An isoleucine on a helix of the target, an NAD(P)-binding protein from Marasmiineae, sits among nonpolar side chains of the starting nanobody. Nearby, the nanobody's CDR3 loop runs along a target strand.

Target sequence: MSQESEYNRVILVTGSNTGIGFQLVRLLAAKGHTVYLAARRVDAGKEAQQKLKTEHGLEVKFVHLDLHDIKSIETAKDTIEKEEGRLDVLVNNAGMASSTDLDHPSNRSTSDSTT

Starting binder: QVQLVESGGGPVEAGGSLRLSCAASGRTSSNIVFAWFRQAPGKEREFLSVLVHSLNLTSIADSVKGRFTMSRDPAKITVYLQMNGLKPEDTAVYYCAAVRMIYNPSVDLTSSGVDWGQGTQVTVSS

All structures and binding outcomes here are computational estimates, and none has been measured. Residues are numbered sequentially along each chain, not by an antibody scheme. Each trial alters the parent sequence, meaning the best design up to that point.

## Trial 1: Y103V

Is Y103V, in CDR3, favourable or unfavourable for binding?

Prediction: Unfavourable, so the change is dropped. Binder Tyr103 rests against target Arg9 and Val89, whereas valine only grazes target Asp88. The shorter side chain probably cannot reach the surface that the ring covers.

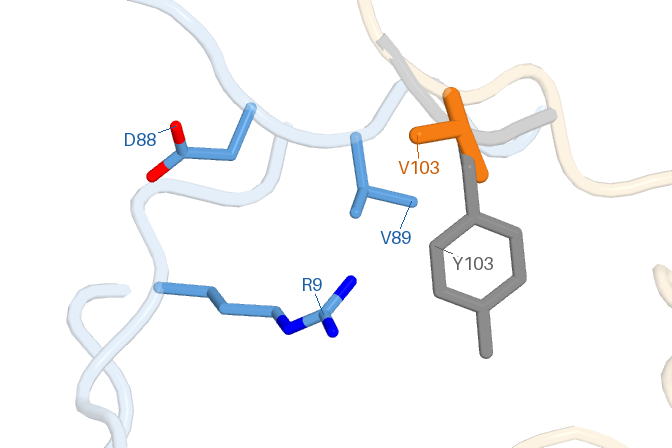
Y103V, with the old side chain gray, the new one orange, and target Arg9, Asp88 and Val89 blue. Only one of the repeated predictions is pictured each time, with dashes for its possible hydrogen bonds; a bond that most other predictions lack is treated as absent in the text.

## Trial 2: L109M

Where does the CDR3 variant L109M stand relative to the parent sequence?

Prediction: About level, and leucine stays. Methionine keeps target Ile73 and Leu90, trades Leu67 for Leu65, and loses the packing and hydrogen bond with Asn92. This largely nonpolar patch seems to accept either hydrophobic side chain.

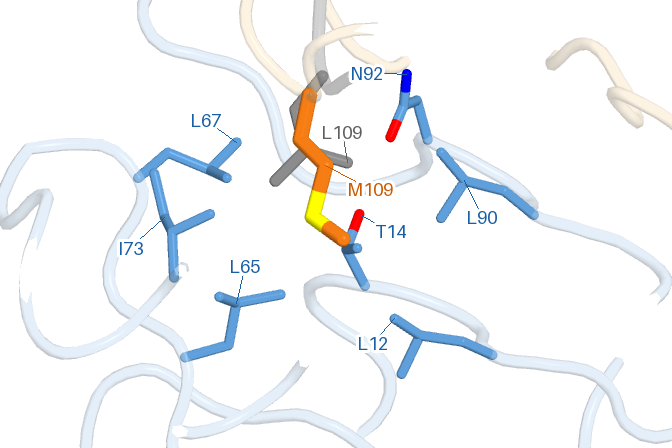
L109M with target Leu65, Leu67, Ile73, Leu90 and Asn92.

## Trial 3: I102K

Would I102K, in CDR3, make the nanobody bind any differently?

Prediction: Yes, more strongly, and the change is kept. Lysine gives up isoleucine's packing against target Leu90 but preserves the backbone hydrogen bond to it. Binder Arg100 gains a backbone bond with target Asn92, and this longer pairing may outweigh losses elsewhere, including a hydrogen bond to target Arg26.

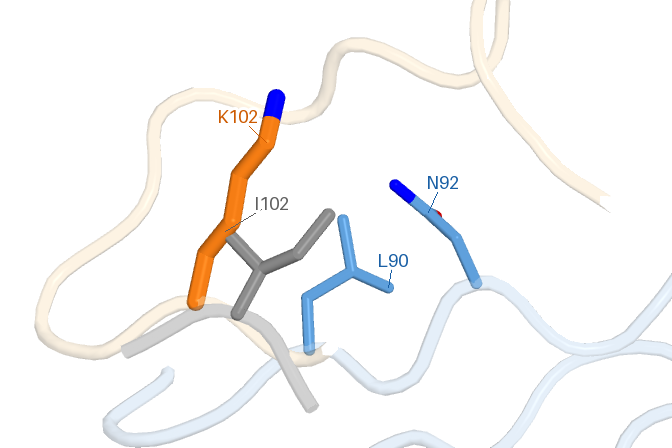
I102K beside target Leu90 and Asn92.

## Trial 4: S59H and A97Q

If S59H in CDR2 and A97Q in CDR3 were the only differences from the parent sequence, would binding remain the same?

Prediction: No, it would decrease, so neither is kept. Serine only brushes target Leu27, while histidine meets target Gln23 and hydrogen-bonds to Arg26. Binder position 97 remains at the fringe of target Ile20. Binder Arg100 loses its backbone bond, a possible cost that cannot be assigned to either change.

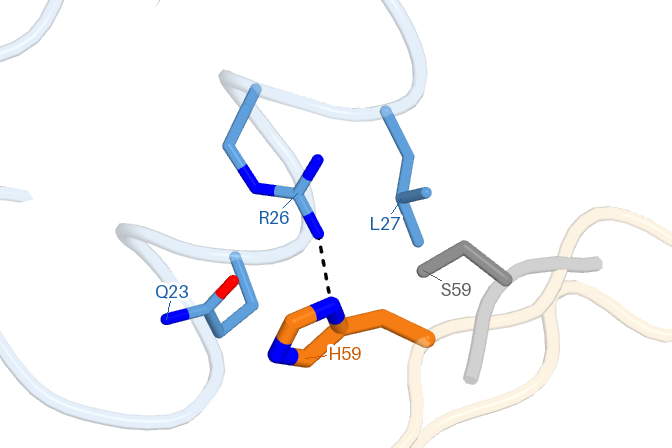
S59H near target Gln23, Arg26 and Leu27.

## Trial 5: A35T

Does A35T, in CDR1, help or hinder binding?

Prediction: It hinders binding greatly and is discarded. Binder Ala35 nestles against target Ile20, but threonine finds no stable contact. Its larger, partly polar side chain may fit poorly beside this helix.

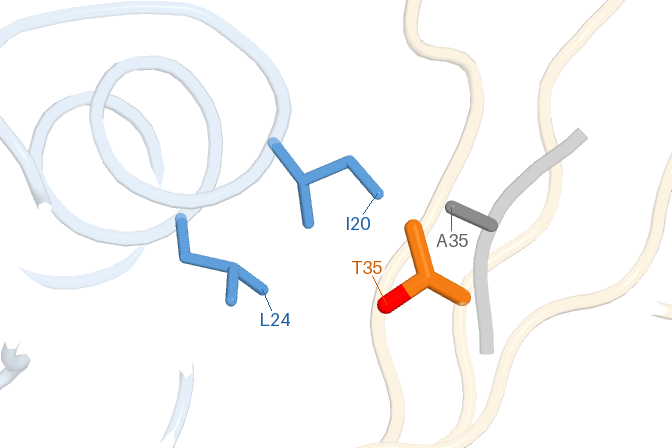
A35T with target Ile20 and Leu24.

## Trial 6: A35I

Where does A35I place the binder relative to the parent sequence?

Prediction: Far behind, so alanine stays. Isoleucine still touches target Ile20, but binder Val99 and Val114 no longer do. Since both polar and nonpolar branched replacements fare badly, bulk is a likelier problem than polarity.

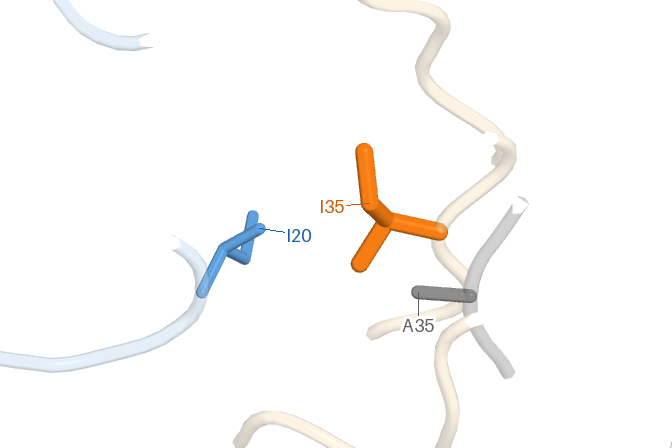
A35I beside target Ile20.

## Trial 7: L57D and K102G

Would L57D in CDR2, with K102G in CDR3, alter binding?

Prediction: Yes, it would weaken, and both are dropped. Aspartate retains leucine's contact with target Lys31 but not with the nonpolar Leu27. Glycine keeps the backbone bond to target Leu90, yet binder Asn104 loses its bond to target Asp88. Reduced packing or a looser loop could be responsible.

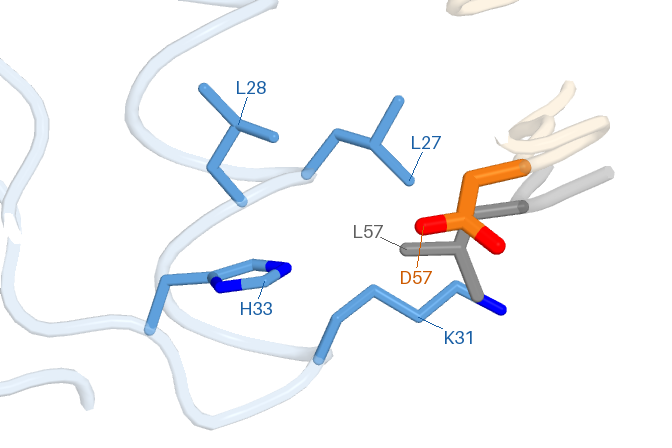
L57D near target Leu27, Leu28, Lys31 and His33.

## Trial 8: T58S and Y103F

With only T58S in CDR2 and Y103F in CDR3, would binding stay the same?

Prediction: No, it would increase, and both carry forward. Serine, like threonine, merely skims target Leu27, and phenylalanine lies against target Val89 as tyrosine does. The contacts neither explain the gain nor show which change supplies it.

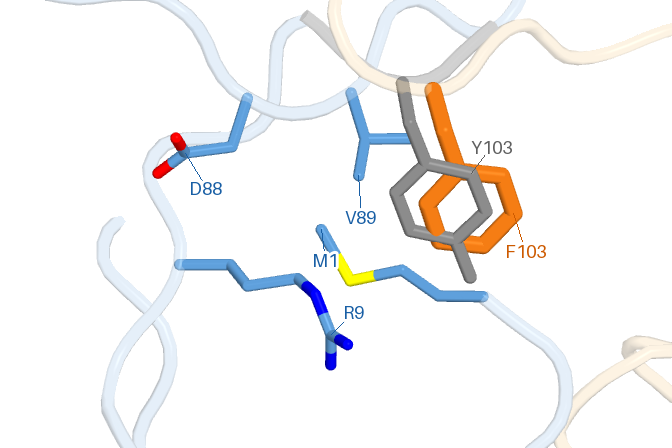
Y103F with target Met1, Arg9, Asp88 and Val89.

## Trial 9: R100G

Is R100G, in CDR3, favourable or unfavourable?

Prediction: Unfavourable, so arginine remains. Its backbone bond with target Asn92 gives way to glancing contact, and binder Ser111 and Gly113 lose their bonds to target Ala94. Glycine's flexibility may unsettle the wider loop.

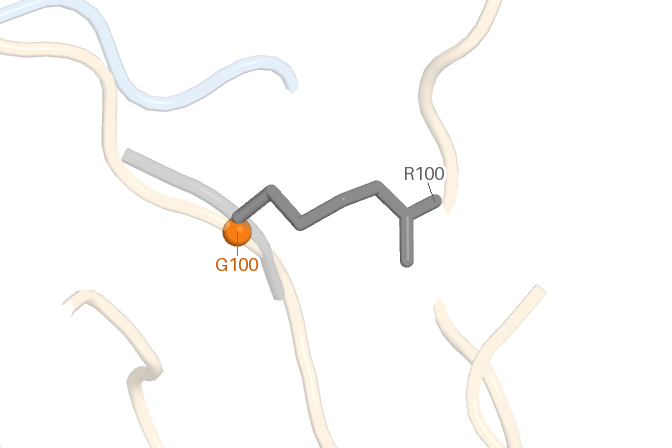
R100G, with no target residue close enough to draw.

## Trial 10: S59E and V107P

How does a variant with S59E in CDR2 and V107P in CDR3 compare with the parent sequence?

Prediction: It falls far behind and is set aside. Glutamate turns a faint touch on target Leu27 into packing and forms a salt bridge with target Arg26. Proline replaces valine's packing against target Lys77 with a backbone hydrogen bond. The new polar contacts evidently do not offset the cost, which could come from either change.

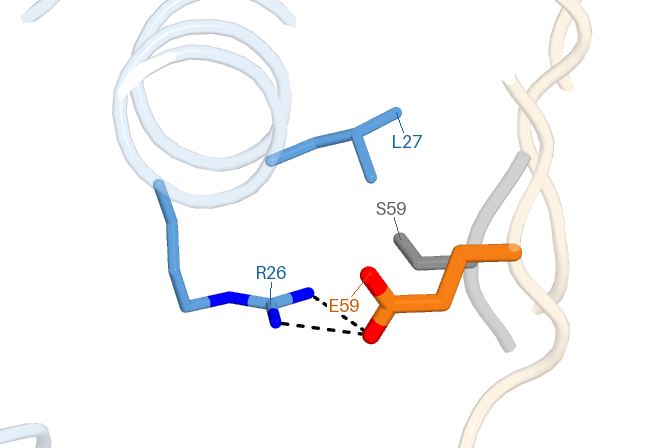
S59E beside target Arg26 and Leu27.

## Trial 11: V99N and F103Y

Would V99N and F103Y, both in CDR3, make any difference to binding?

Prediction: Yes, it would be much weaker, and neither is adopted. Asparagine exchanges valine's contacts with target Ile20 and Asn93 for Val91 and a bond to the Asn92 backbone, while tyrosine adds target Arg9. The binder shifts, and its Arg100, Ser111 and Gly113 lose hydrogen bonds. Polarity near target Ile20 may be costly, though V99N is not tested alone.

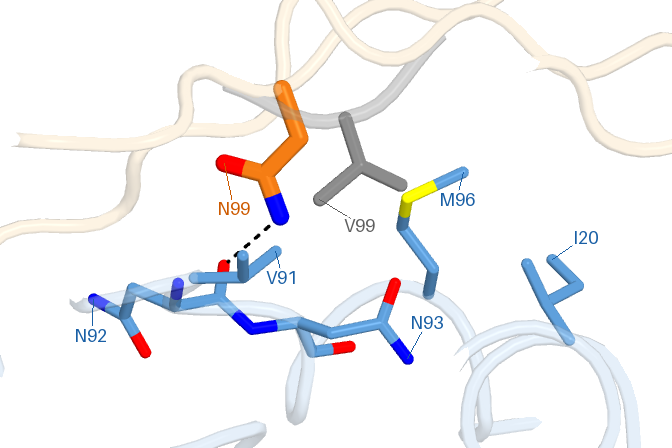
V99N with target Ile20, Val91, Asn92 and Asn93.

## Trial 12: L109P

If L109P were the only change, would binding remain the same?

Prediction: No, it would increase, and proline joins the parent sequence. It keeps target Leu65 and Ile73, leaves Leu12 and Leu90, and picks up Leu67. Binder Thr110 gains hydrogen bonds to target Asn92, and binder Val107 reaches target Leu87. Unlike leucine or methionine, proline restricts the backbone, which may position its neighbours better.

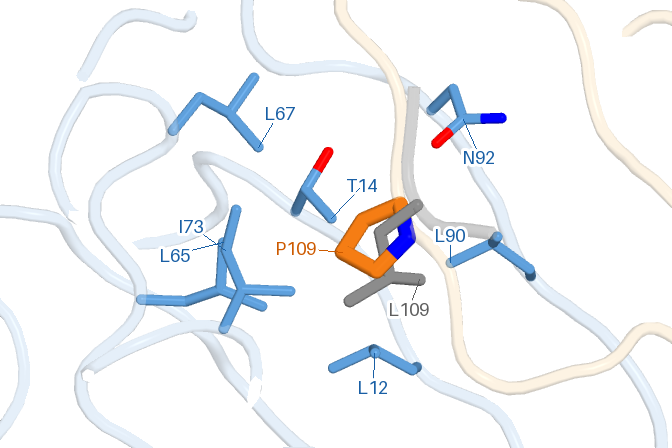
L109P among target Leu12, Leu65, Leu67, Ile73, Leu90 and Asn92.

## Trial 13: V50I

Does V50I, in CDR2, favour or disfavour binding?

Prediction: It disfavours binding, so valine stays. The side chain's contact moves from target Gln23 to Leu24, and binder Ser112 loses its hold on target Asn92 and Ala94. Extra bulk at the helix may disturb CDR3, despite new CDR2 contacts.

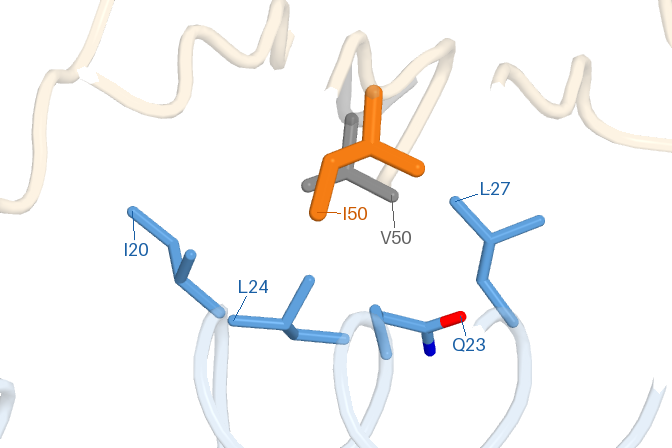
V50I near target Ile20, Gln23, Leu24 and Leu27.

## Trial 14: R100G with Pro109 present

Where does R100G stand now that the parent sequence carries Pro109?

Prediction: Behind, and it is dropped. This time glycine keeps the backbone bond to target Asn92, so losing that bond cannot be the whole explanation. Binder Ser111 and Ser112 lose bonds to target Met96 and Ala94, again suggesting a less settled loop.

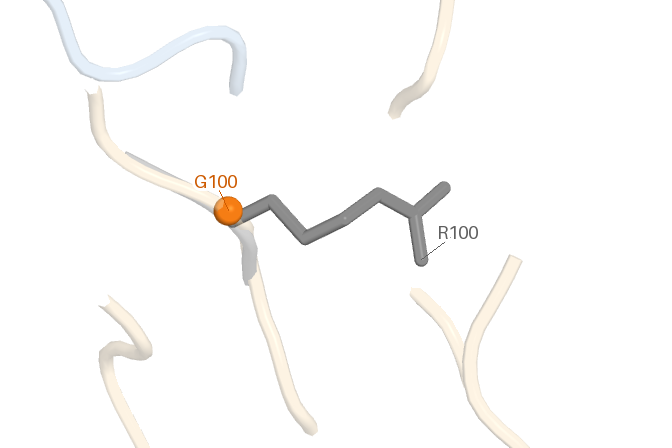
R100G, without any target residue near enough to show.

## Trial 15: R100G and T110R

Would R100G together with T110R, also in CDR3, alter binding?

Prediction: Yes, it would be far weaker, and both are discarded. Both positions lose their hydrogen bonds to target Asn92, the new arginine hardly reaches target Met96, and the binder shifts. R100G alone costs less, so T110R appears to add to the damage.

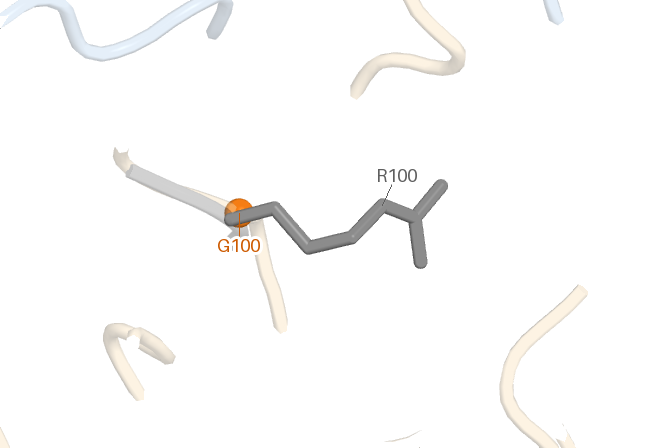
R100G in the paired variant, with no target residue close enough to appear.

## Trial 16: K102E and T110R

If only K102E and T110R were introduced, would binding hold steady?

Prediction: No, it would decrease, so the parent sequence stands. Glutamate preserves the backbone bond to target Leu90. Arginine lies against target Leu67, Ile73 and Met96 but lacks threonine's bonds to Asn92, and the binder moves. Those lost bonds may matter, as may the charge reversal at binder position 102.

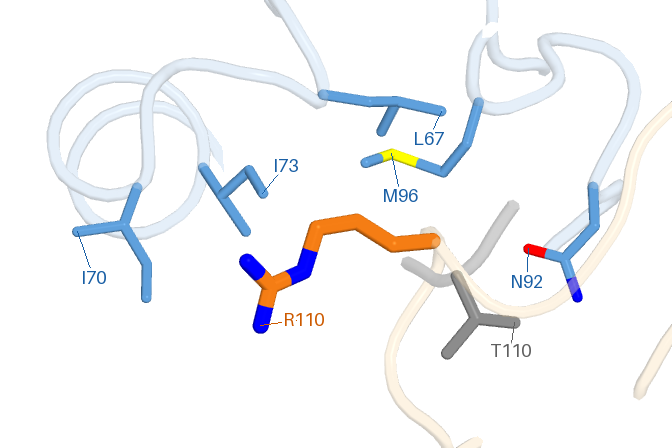
T110R with target Leu67, Ile73, Asn92 and Met96.

## Trial 17: M101Y and G113Y

Are the CDR3 changes M101Y and G113Y together favourable or unfavourable?

Prediction: Strongly unfavourable, and neither is kept. Binder Tyr101 covers target Val89 and Val91 as methionine does, but binder Tyr113 loses glycine's backbone bond to target Ala94. Binder Arg100, Thr110 and Ser111 also lose bonds. Crowding is plausible, though neither ring is tested separately.

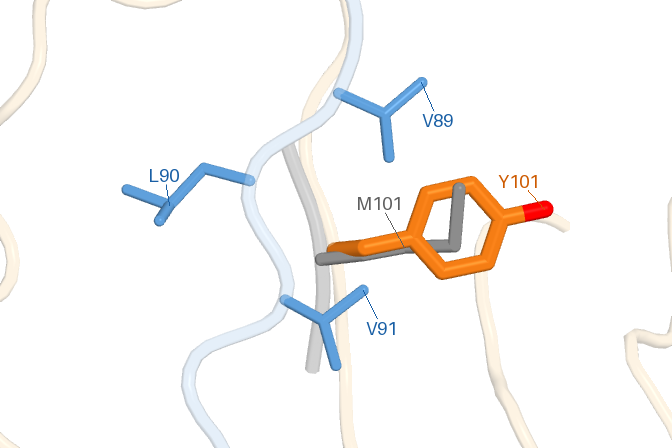
M101Y beside target Val89, Leu90 and Val91.

## What the target wants

The best design carries T58S, I102K, Y103F and L109P. It is predicted to bind far better than the starting nanobody, with a confidently modelled interface.

Final binder: QVQLVESGGGPVEAGGSLRLSCAASGRTSSNIVFAWFRQAPGKEREFLSVLVHSLNLSSIADSVKGRFTMSRDPAKITVYLQMNGLKPEDTAVYYCAAVRMKFNPSVDPTSSGVDWGQGTQVTVSS

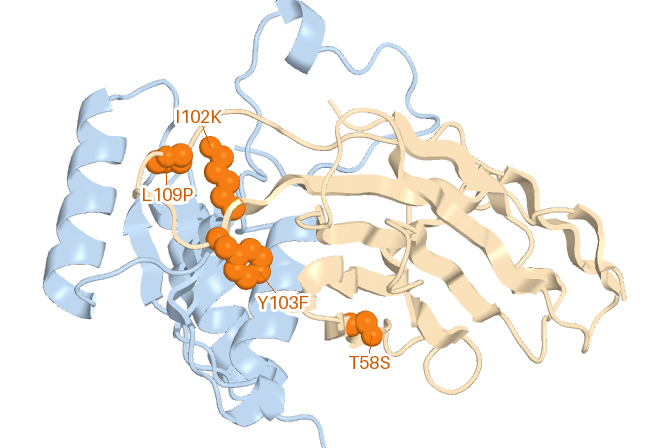
The final complex, with the target pale blue, the binder pale orange, and side chains that differ from the start as orange spheres.

The predictions favour a CDR3 whose backbone pairs with target Asp88, Leu90, Asn92 and Ala94, through binder Asn104, Lys102, Arg100, Ser112 and Gly113. Along this loop they prefer lysine to isoleucine at 102, an aromatic ring at 103 over target Val89, and proline at 109 against target Leu65, Leu67 and Ile73. Binder Met101, Pro105 and Val107 add nonpolar packing, while the small, polar Thr110 bonds to target Asn92.

At the helix, the favoured design surrounds target Ile20 with binder Ala35, Phe37, Val99 and Val114, and keeps binder positions 35 and 50 compact. The predictions argue against enlarging those positions, shrinking 103 to valine, or placing glycine at 100. Less certainly, because the evidence comes from paired changes, they discourage polarity at 99 and bulk at 110 or 113. A new hydrogen bond or salt bridge to target Arg26 is no assurance of better predicted binding.